# Substitutions in a Minibinder and Their Predicted Effects

The target is cytokinin riboside 5'-monophosphate phosphoribohydrolase from Veillonellaceae.

Target sequence: MTTYKNITVYCGSHFGNDGAFASLAARLGEALGKGGFHMIYGGGTVGLMGLAADAAMAAGGRVTGIIPRVFIEKEQAHRGITELLEVPDMVTRKQTLIESGDAFIVLPGGIGTLEELADTFSHYRIYAAPGSRPPILIANIDGIYDPLKVLFQNWLALGFIEKEDLSSIHFCSSLEEIMKILEK

Starting binder sequence: ITPAERRATRFRLNLLRLFVRISAMSDRLKAKGKTGTDAYRRAEDLLGRALELIQSGVTNVPLRKEIFAAWKATAQEVGDPDADDEDPKD

The two are predicted to dock like this:
Amino acid sequence: MTTYKNITVYCGSHFGNDGAFASLAARLGEALGKGGFHMIYGGGTVGLMGLAADAAMAAGGRVTGIIPRVFIEKEQAHRGITELLEVPDMVTRKQTLIESGDAFIVLPGGIGTLEELADTFSHYRIYAAPGSRPPILIANIDGIYDPLKVLFQNWLALGFIEKEDLSSIHFCSSLEEIMKILEK
Amino acid sequence: ITPAERRATRFRLNLLRLFVRISAMSDRLKAKGKTGTDAYRRAEDLLGRALELIQSGVTNVPLRKEIFAAWKATAQEVGDPDADDEDPKD
Repeated sequence: MTTYKNITVYCGSHFGNDGAFASLAARLGEALGKGGFHMIYGGGTVGLMGLAADAAMAAGGRVTGIIPRVFIEKEQAHRGITELLEVPDMVTRKQTLIESGDAFIVLPGGIGTLEELADTFSHYRIYAAPGSRPPILIANIDGIYDPLKVLFQNWLALGFIEKEDLSSIHFCSSLEEIMKILEK
Repeated sequence: ITPAERRATRFRLNLLRLFVRISAMSDRLKAKGKTGTDAYRRAEDLLGRALELIQSGVTNVPLRKEIFAAWKATAQEVGDPDADDEDPKD
């Protein structure tokens, strides 16, 4: 019996300028689909998010997208996935993404991806005991999240977070590290 | 769904599967310390070409088949575990 089944994936609506980001997104999507995980994400077809969703579908996986009405055109809602849930607004989208996941993967992305990471981290810090928090797996490919890792360590050193707050946060450098945690 | 839409969908799925295979081969070569080889350079070139085709949104079966053949030749050369994968039909 696997501990984690519903995997919320946060990632950019762009591809970025490093081919390794697209490679990871596609390979992660395939691994989730082949592994029988249920991928949950923002519901768009653009950038890394669409690539990960397409790869999961191509591997026979189950994919649920959660997209607000305002972003249907801008993110070009993905109607080829298993399920597309239209929600009224961004607040509902963010809450639904958090509540749907047993584990969280943060792929390369920009400020919106960082916001989703921070929202999830903050949510479980407030509402769950340290031993009950789902893992947040940060895909630190080519050092994209090194500054964030440093920032978290600075917050720990300065007393703004505690060691237990970071126990569920995993900076991963490869797909293999990510899947090792998910397959426990 | 029209016949044209079905062909475009099959093409996109086959291209994505190919992209994943190229990516996996490139990572295996890197893990073996082979980043200085011509095979690695070809793998990275094919990865870029496949990604550009994905990003274009254009159904281009001849180009996808060209990329597949080049990937398979490289995969066979380096003994990649995926080298025997068949080219799926579009």

All structures and outcomes here come from computational prediction and scoring of the interface, not from measurement.

## 1. Ile1 to Met

Q: The starting design is the first reference. Its Ile1 lies in a loop at the N-terminus and has no stable contact with the target. What does substituting Met do?

A: Predicted affinity increases, and this variant becomes the reference. Met1 makes no lasting contact with the target either, so the contacts do not explain the gain.

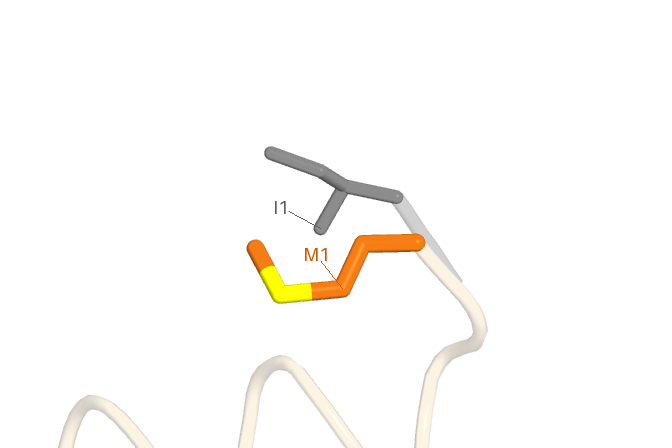
Binder Ile1 to Met, with the old side chain gray and the new one orange; target residues, blue in close-ups, are too distant to appear here. The close-ups each come from a single predicted structure, whose polar contacts are dashed; some don't hold up in repeat predictions, and the text doesn't count them.

## 2. Phe19 to Leu

Q: Phe19, in the binder's first helix, rests against Ala22, Ser23 and Ala26 on a target helix. How does Leu fare in its place?

A: The substitution is predicted to weaken binding greatly, so Phe19 stays. The variant cannot be placed on the target with confidence. Leu is still hydrophobic, but it probably cannot cover these small target residues as a broad, flat ring does.

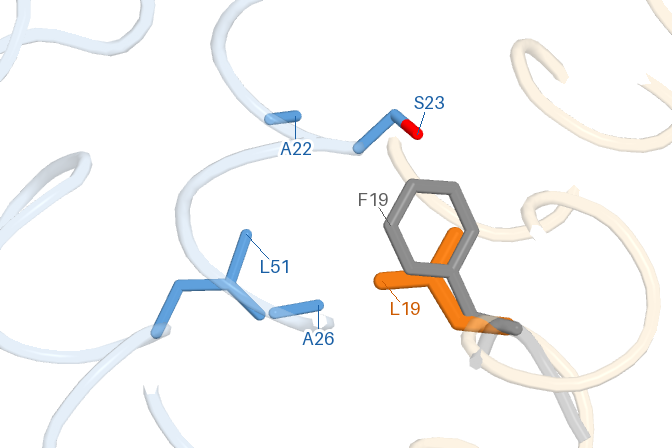
Binder Phe19 to Leu, with target Ala22, Ser23, Ala26 and Leu51.

## 3. Asp27 to Pro

Q: Asp27, in the binder's first helix, lies against target Arg27 and forms a salt bridge with it. What happens when it becomes Pro?

A: The calculation favors this variant, which becomes the reference, carrying Met1 and Pro27. The salt bridge is gone, and Pro27 only grazes target Arg27, so the contacts do not account for the result. Proline restricts the backbone and often bends or ends a helix, which might adjust the local shape helpfully.

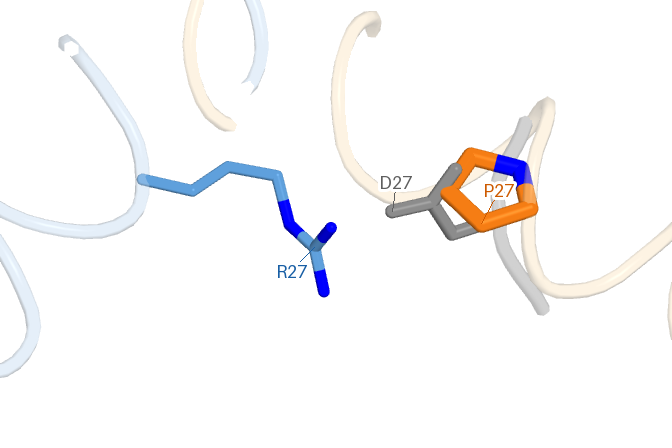
Binder Asp27 to Pro, beside target Arg27.

## 4. Leu16 to Phe

Q: Leu16, in the binder's first helix, sits against Asp54 and Ala55 on a target helix. What is the effect of Phe here?

A: Predicted affinity decreases sharply, and the reference is unchanged. No reliable binding arrangement emerges for the variant. A likely reason is that the two helices approach too closely here to admit a rigid aromatic ring.

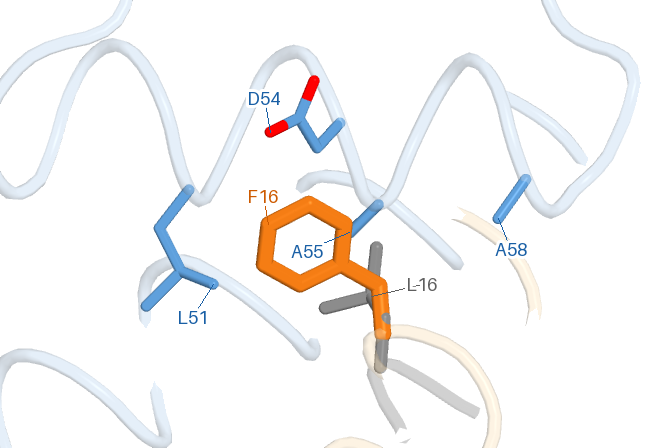
Binder Leu16 to Phe, with target Leu51, Asp54, Ala55 and Ala58.

## 5. Ala24 to Glu

Q: Ala24, in the binder's first helix, makes only glancing contact with target Arg27. How does Glu compare?

A: The two are about equal by the score, and Ala24 is kept. Glu24 lies more fully against target Arg27 but also brings its negative charge near target Glu30. The added packing and the repulsion may cancel.

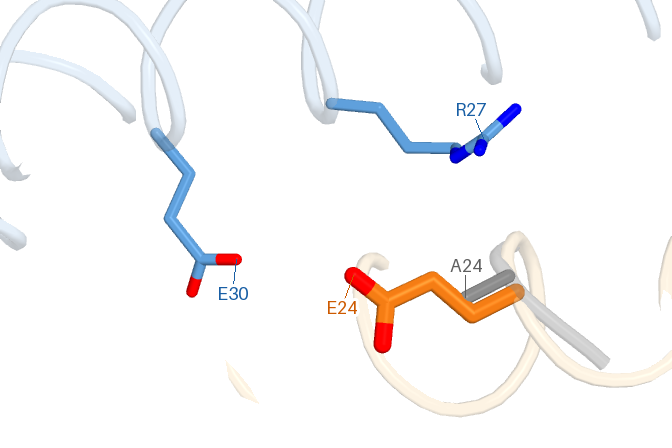
Binder Ala24 to Glu, with target Arg27 and Glu30.

## 6. Ser23 to His

Q: The binder's Ser23, in its first helix, hydrogen-bonds to the target's Ser23 and nestles against both that residue and target Arg27. What follows from substituting His?

A: The calculation strongly disfavors the variant, so Ser stays. The prediction gives no dependable placement from which to read new contacts. Serine forms its hydrogen bond close to the backbone, and an imidazole ring probably needs more room than that spacing allows.

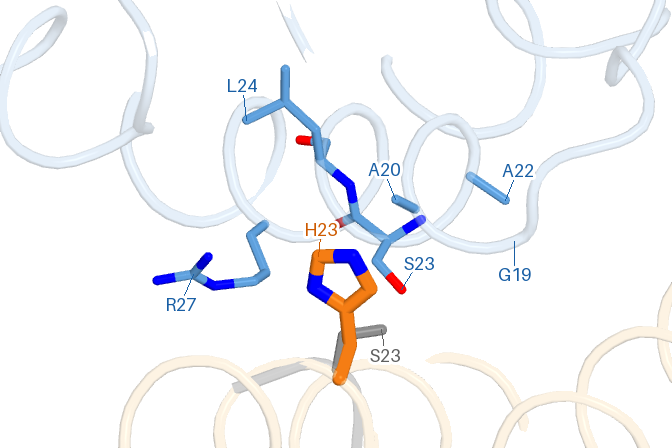
Binder Ser23 to His, overlaid on the reference's pose, with target residues including Gly19, Ala22, Ser23 and Arg27.

## 7. Arg17 to Lys

Q: Arg17, in the binder's first helix, donates a hydrogen bond to the backbone of target Ala58. What does Lys, also positively charged, do here?

A: Predicted affinity is essentially unchanged, and the reference retains Arg17. Lys17 loses the hydrogen bond and merely brushes target Ala58. This suggests that the bond contributes little, perhaps because water can satisfy the same backbone group.

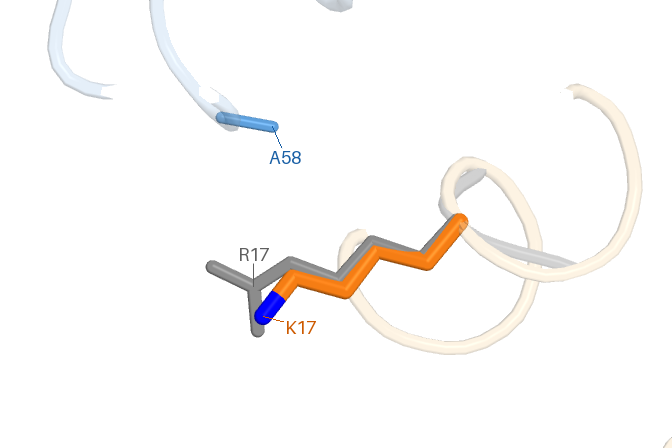
Binder Arg17 to Lys, beside target Ala58.

## 8. Ser23 to Tyr

Q: Binder Ser23, in the first helix, still hydrogen-bonds to target Ser23 and contacts target Arg27. How does Tyr, another side chain with a hydroxyl, perform?

A: It is far inferior by the score and is not carried forward. Where this variant would sit on the target is uncertain. Tyr holds its hydroxyl at the far end of a large ring, so, as with His, the likely trouble is too much bulk at a site suited to a short polar group.

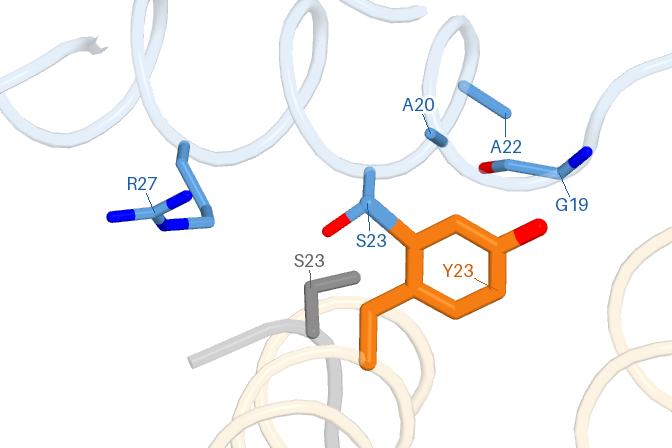
Binder Ser23 to Tyr, with target Gly19, Ala20, Ala22, Ser23 and Arg27.

## 9. Leu13 to Ile

Q: Leu13, in the binder's first helix, leans on target Ala58. What comes of exchanging it for its isomer Ile?

A: The exchange is predicted to weaken binding, so Leu13 remains. Ile13 scarcely reaches target Ala58. Ile branches nearer the backbone than Leu does, which probably puts its hydrophobic bulk where the target makes less use of it.

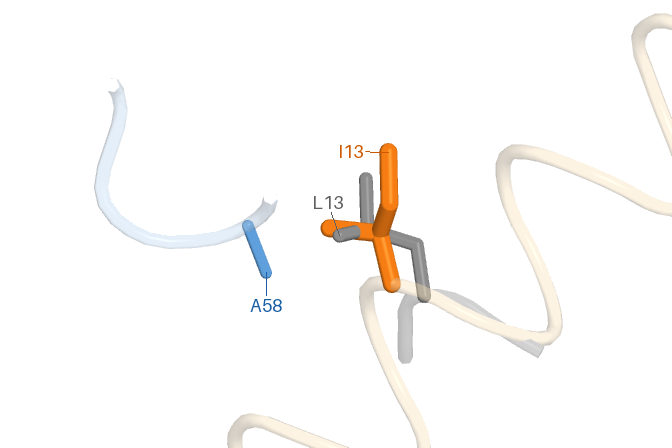
Binder Leu13 to Ile, beside target Ala58.

## 10. Leu16 to Ala

Q: Binder Leu16, in the first helix, contacts target Asp54 and Ala55. What is the effect of Ala here?

A: The substitution is predicted to strengthen binding greatly, and Ala16 joins Met1 and Pro27 in the new reference. Ala16 still meets target Asp54 and Ala55, while contacts shift elsewhere. Binder Arg12 gains a salt bridge with target Asp54, and binder Met1 settles against target loop residues Arg79 and Gly80. Binder Leu13 loses its packing against target Ala58, as does binder Leu51 against target Phe15.

A small side chain plausibly lets the helix seat itself differently and bring other residues into reach. That reading also fits the poor result with the bulkier Phe.

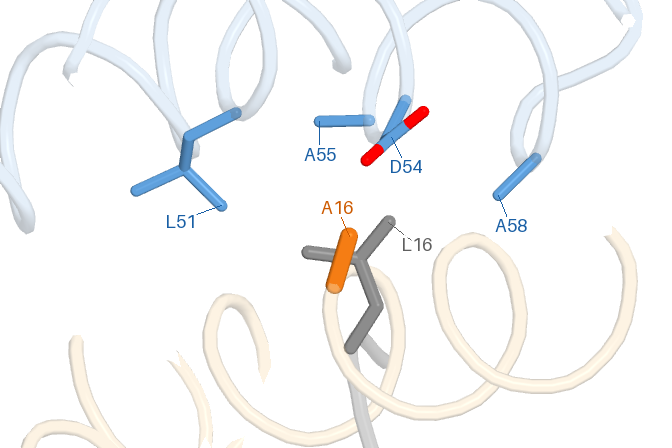
Binder Leu16 to Ala, with target Leu51, Asp54, Ala55 and Ala58.

## 11. Arg17 to Lys

Q: In the reference carrying Ala16, Arg17 of the binder's first helix only skims target Ala58. How does Lys fare in this setting?

A: The calculation has no real preference, and Arg17 stays. Lys17 makes the same faint contact with target Ala58. In both backgrounds, the choice between these positive side chains appears to matter little.

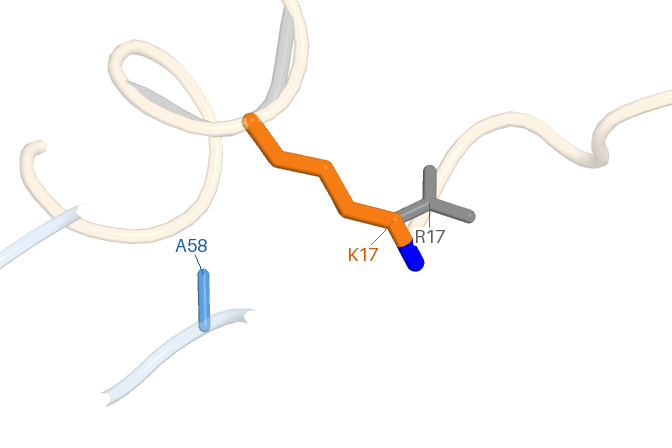
Binder Arg17 to Lys, with target Ala58 nearby.

## 12. Gln55 to Phe

Q: Gln55, in the binder's second helix, lies against Phe15 in a target loop. What happens when Gln55 becomes Phe?

A: Predicted affinity holds about level, so Gln55 is retained. Phe55 also rests on target Phe15. Aromatic rings can pair well, but here the new ring seems to offer little beyond the contact that Gln already supplies.

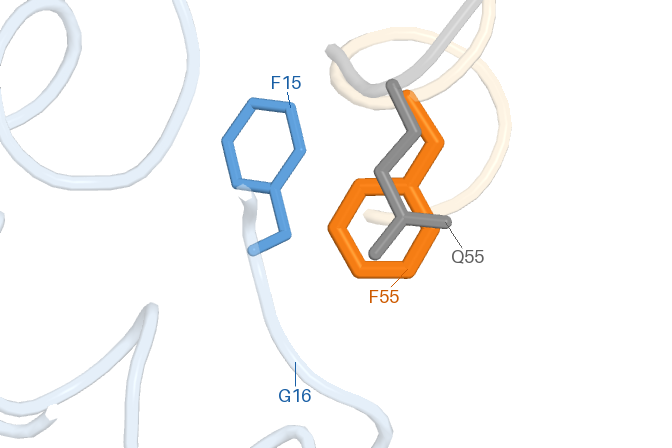
Binder Gln55 to Phe, with target Phe15 and Gly16.

## 13. Thr9 to Asn

Q: Thr9, in the binder's first helix, lightly touches target loop residues His78 and Gly80. What does substituting Asn do?

A: The variant is comparable to the reference by the score and is not adopted. Asn9 has equally marginal contact with the same target residues. Neither small polar side chain seems to engage the loop enough to matter.

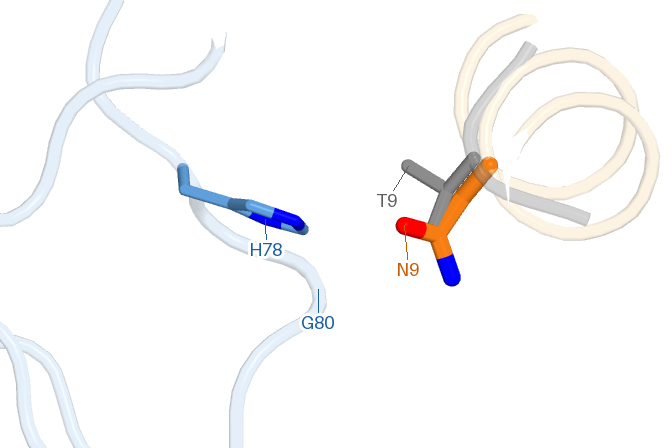
Binder Thr9 to Asn, with target His78 and Gly80.

## 14. Ile54 to Val

Q: Ile54, in the binder's second helix, presses against target Phe15. How does Val, one carbon smaller, compare?

A: Binding is predicted to stay much the same, and Ile54 remains. Val54 contacts target Leu51 as well as target Phe15. Either branched hydrophobic side chain apparently serves this nonpolar patch, and the extra contact brings no clear benefit.

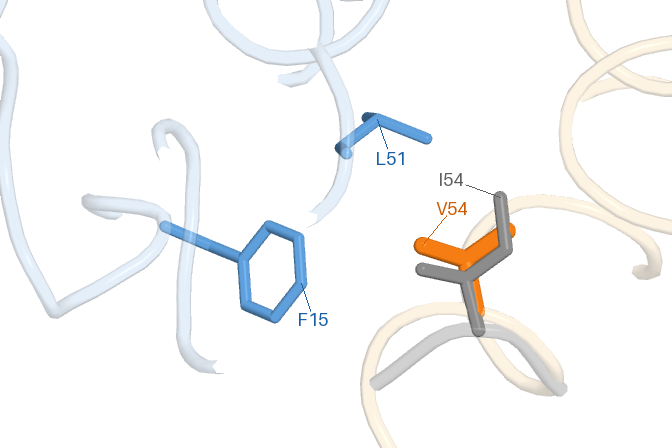
Binder Ile54 to Val, with target Phe15 and Leu51.

## 15. Leu51 to Phe

Q: The binder's Leu51, in its second helix, is just within reach of target Gly19 and Ala22. What results from replacing it with Phe?

A: The calculation neither favors nor disfavors the substitution, so the reference keeps Leu. Phe51 makes fuller contact, lying against target Phe15, Gly19 and Ala22. The contacts alone do not explain why this added packing yields no gain.

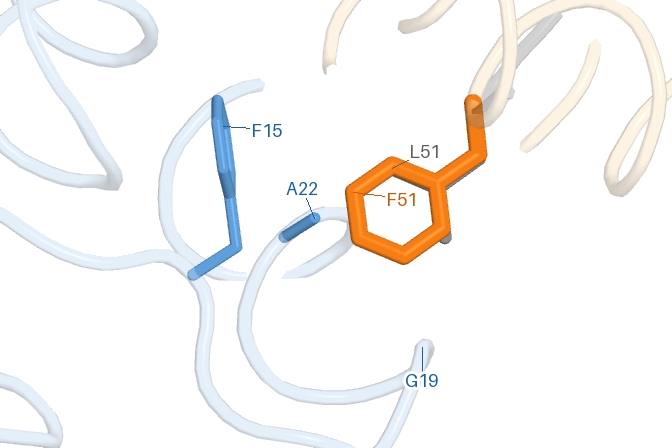
Binder Leu51 to Phe, with target Phe15, Gly19 and Ala22.

## 16. Phe19 to Trp

Q: Binder Phe19, in the first helix, now covers target Ala22, Ser23, Ala26 and Leu51. How does Trp fare in its place?

A: Predicted affinity decreases steeply, and Phe19 stays. Trp19 touches the same residues and adds a hydrogen bond to the backbone of target Ala22. However, the hydrogen bond between binder Ser23 and target Ser23 disappears, along with the packing of binder Val20 against target Arg27 and of binder Met1 against target Gly80. The larger ring probably displaces the helix. Together with the Leu result, this suggests a site closely matched to the size and shape of Phe.

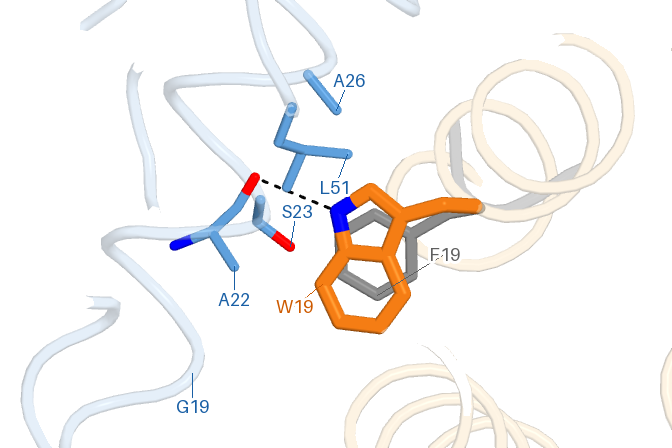
Binder Phe19 to Trp, with target Gly19, Ala22, Ser23, Ala26 and Leu51.

## The best design and what the target wants

Variant 10 is the best overall and is far superior to the starting design by the score. It combines Ile1 to Met, Leu16 to Ala and Asp27 to Pro, and its interface is predicted with confidence.

Final binder sequence: MTPAERRATRFRLNLARLFVRISAMSPRLKAKGKTGTDAYRRAEDLLGRALELIQSGVTNVPLRKEIFAAWKATAQEVGDPDADDEDPKD

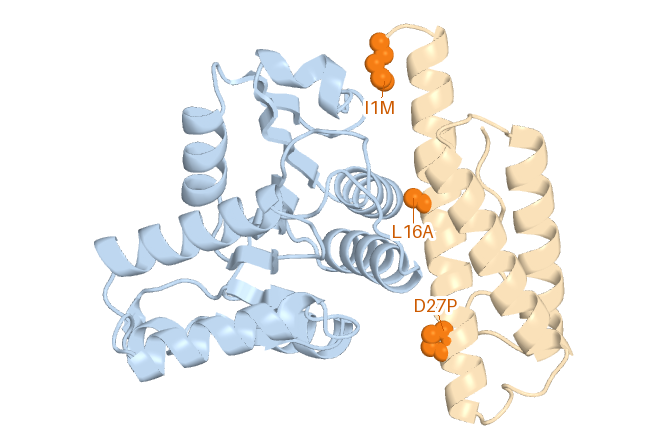
The whole final complex, with the target pale blue, the binder pale orange and the side chains that differ from the start as orange spheres.

The predictions favor a binder whose first helix fits closely against target helices rich in small residues. Binder positions 16, 19 and 23 matter most among those tested. They call for a small Ala16 against target Asp54 and Ala55, an aromatic Phe19 over target Ala22, Ser23, Ala26 and Leu51, and a short, polar Ser23 that hydrogen-bonds to target Ser23.

Around this core, the modelled binder forms salt bridges from Arg12 to target Asp54 and from Arg21 to target Glu30, although Arg21 also lies near the like charge of target Lys34. Binder Val20 contacts target Ala26, Arg27 and Glu30. No variant tests these three binder positions. Binder Leu13, preferred to Ile before Ala16 is introduced, ends up against target Asp54 and Met57. Binder Met1 and Pro27 are each favored, for reasons that remain unclear.

The calculation is more tolerant at binder positions 9, 17 and 51, and at 54 and 55, which meet target Phe15. Extra contacts at 24, 51 and 54 bring no predicted gain. Above all, the predictions favor avoiding bulk at binder position 16, rings at 23, and either the smaller Leu or the larger Trp in place of Phe19.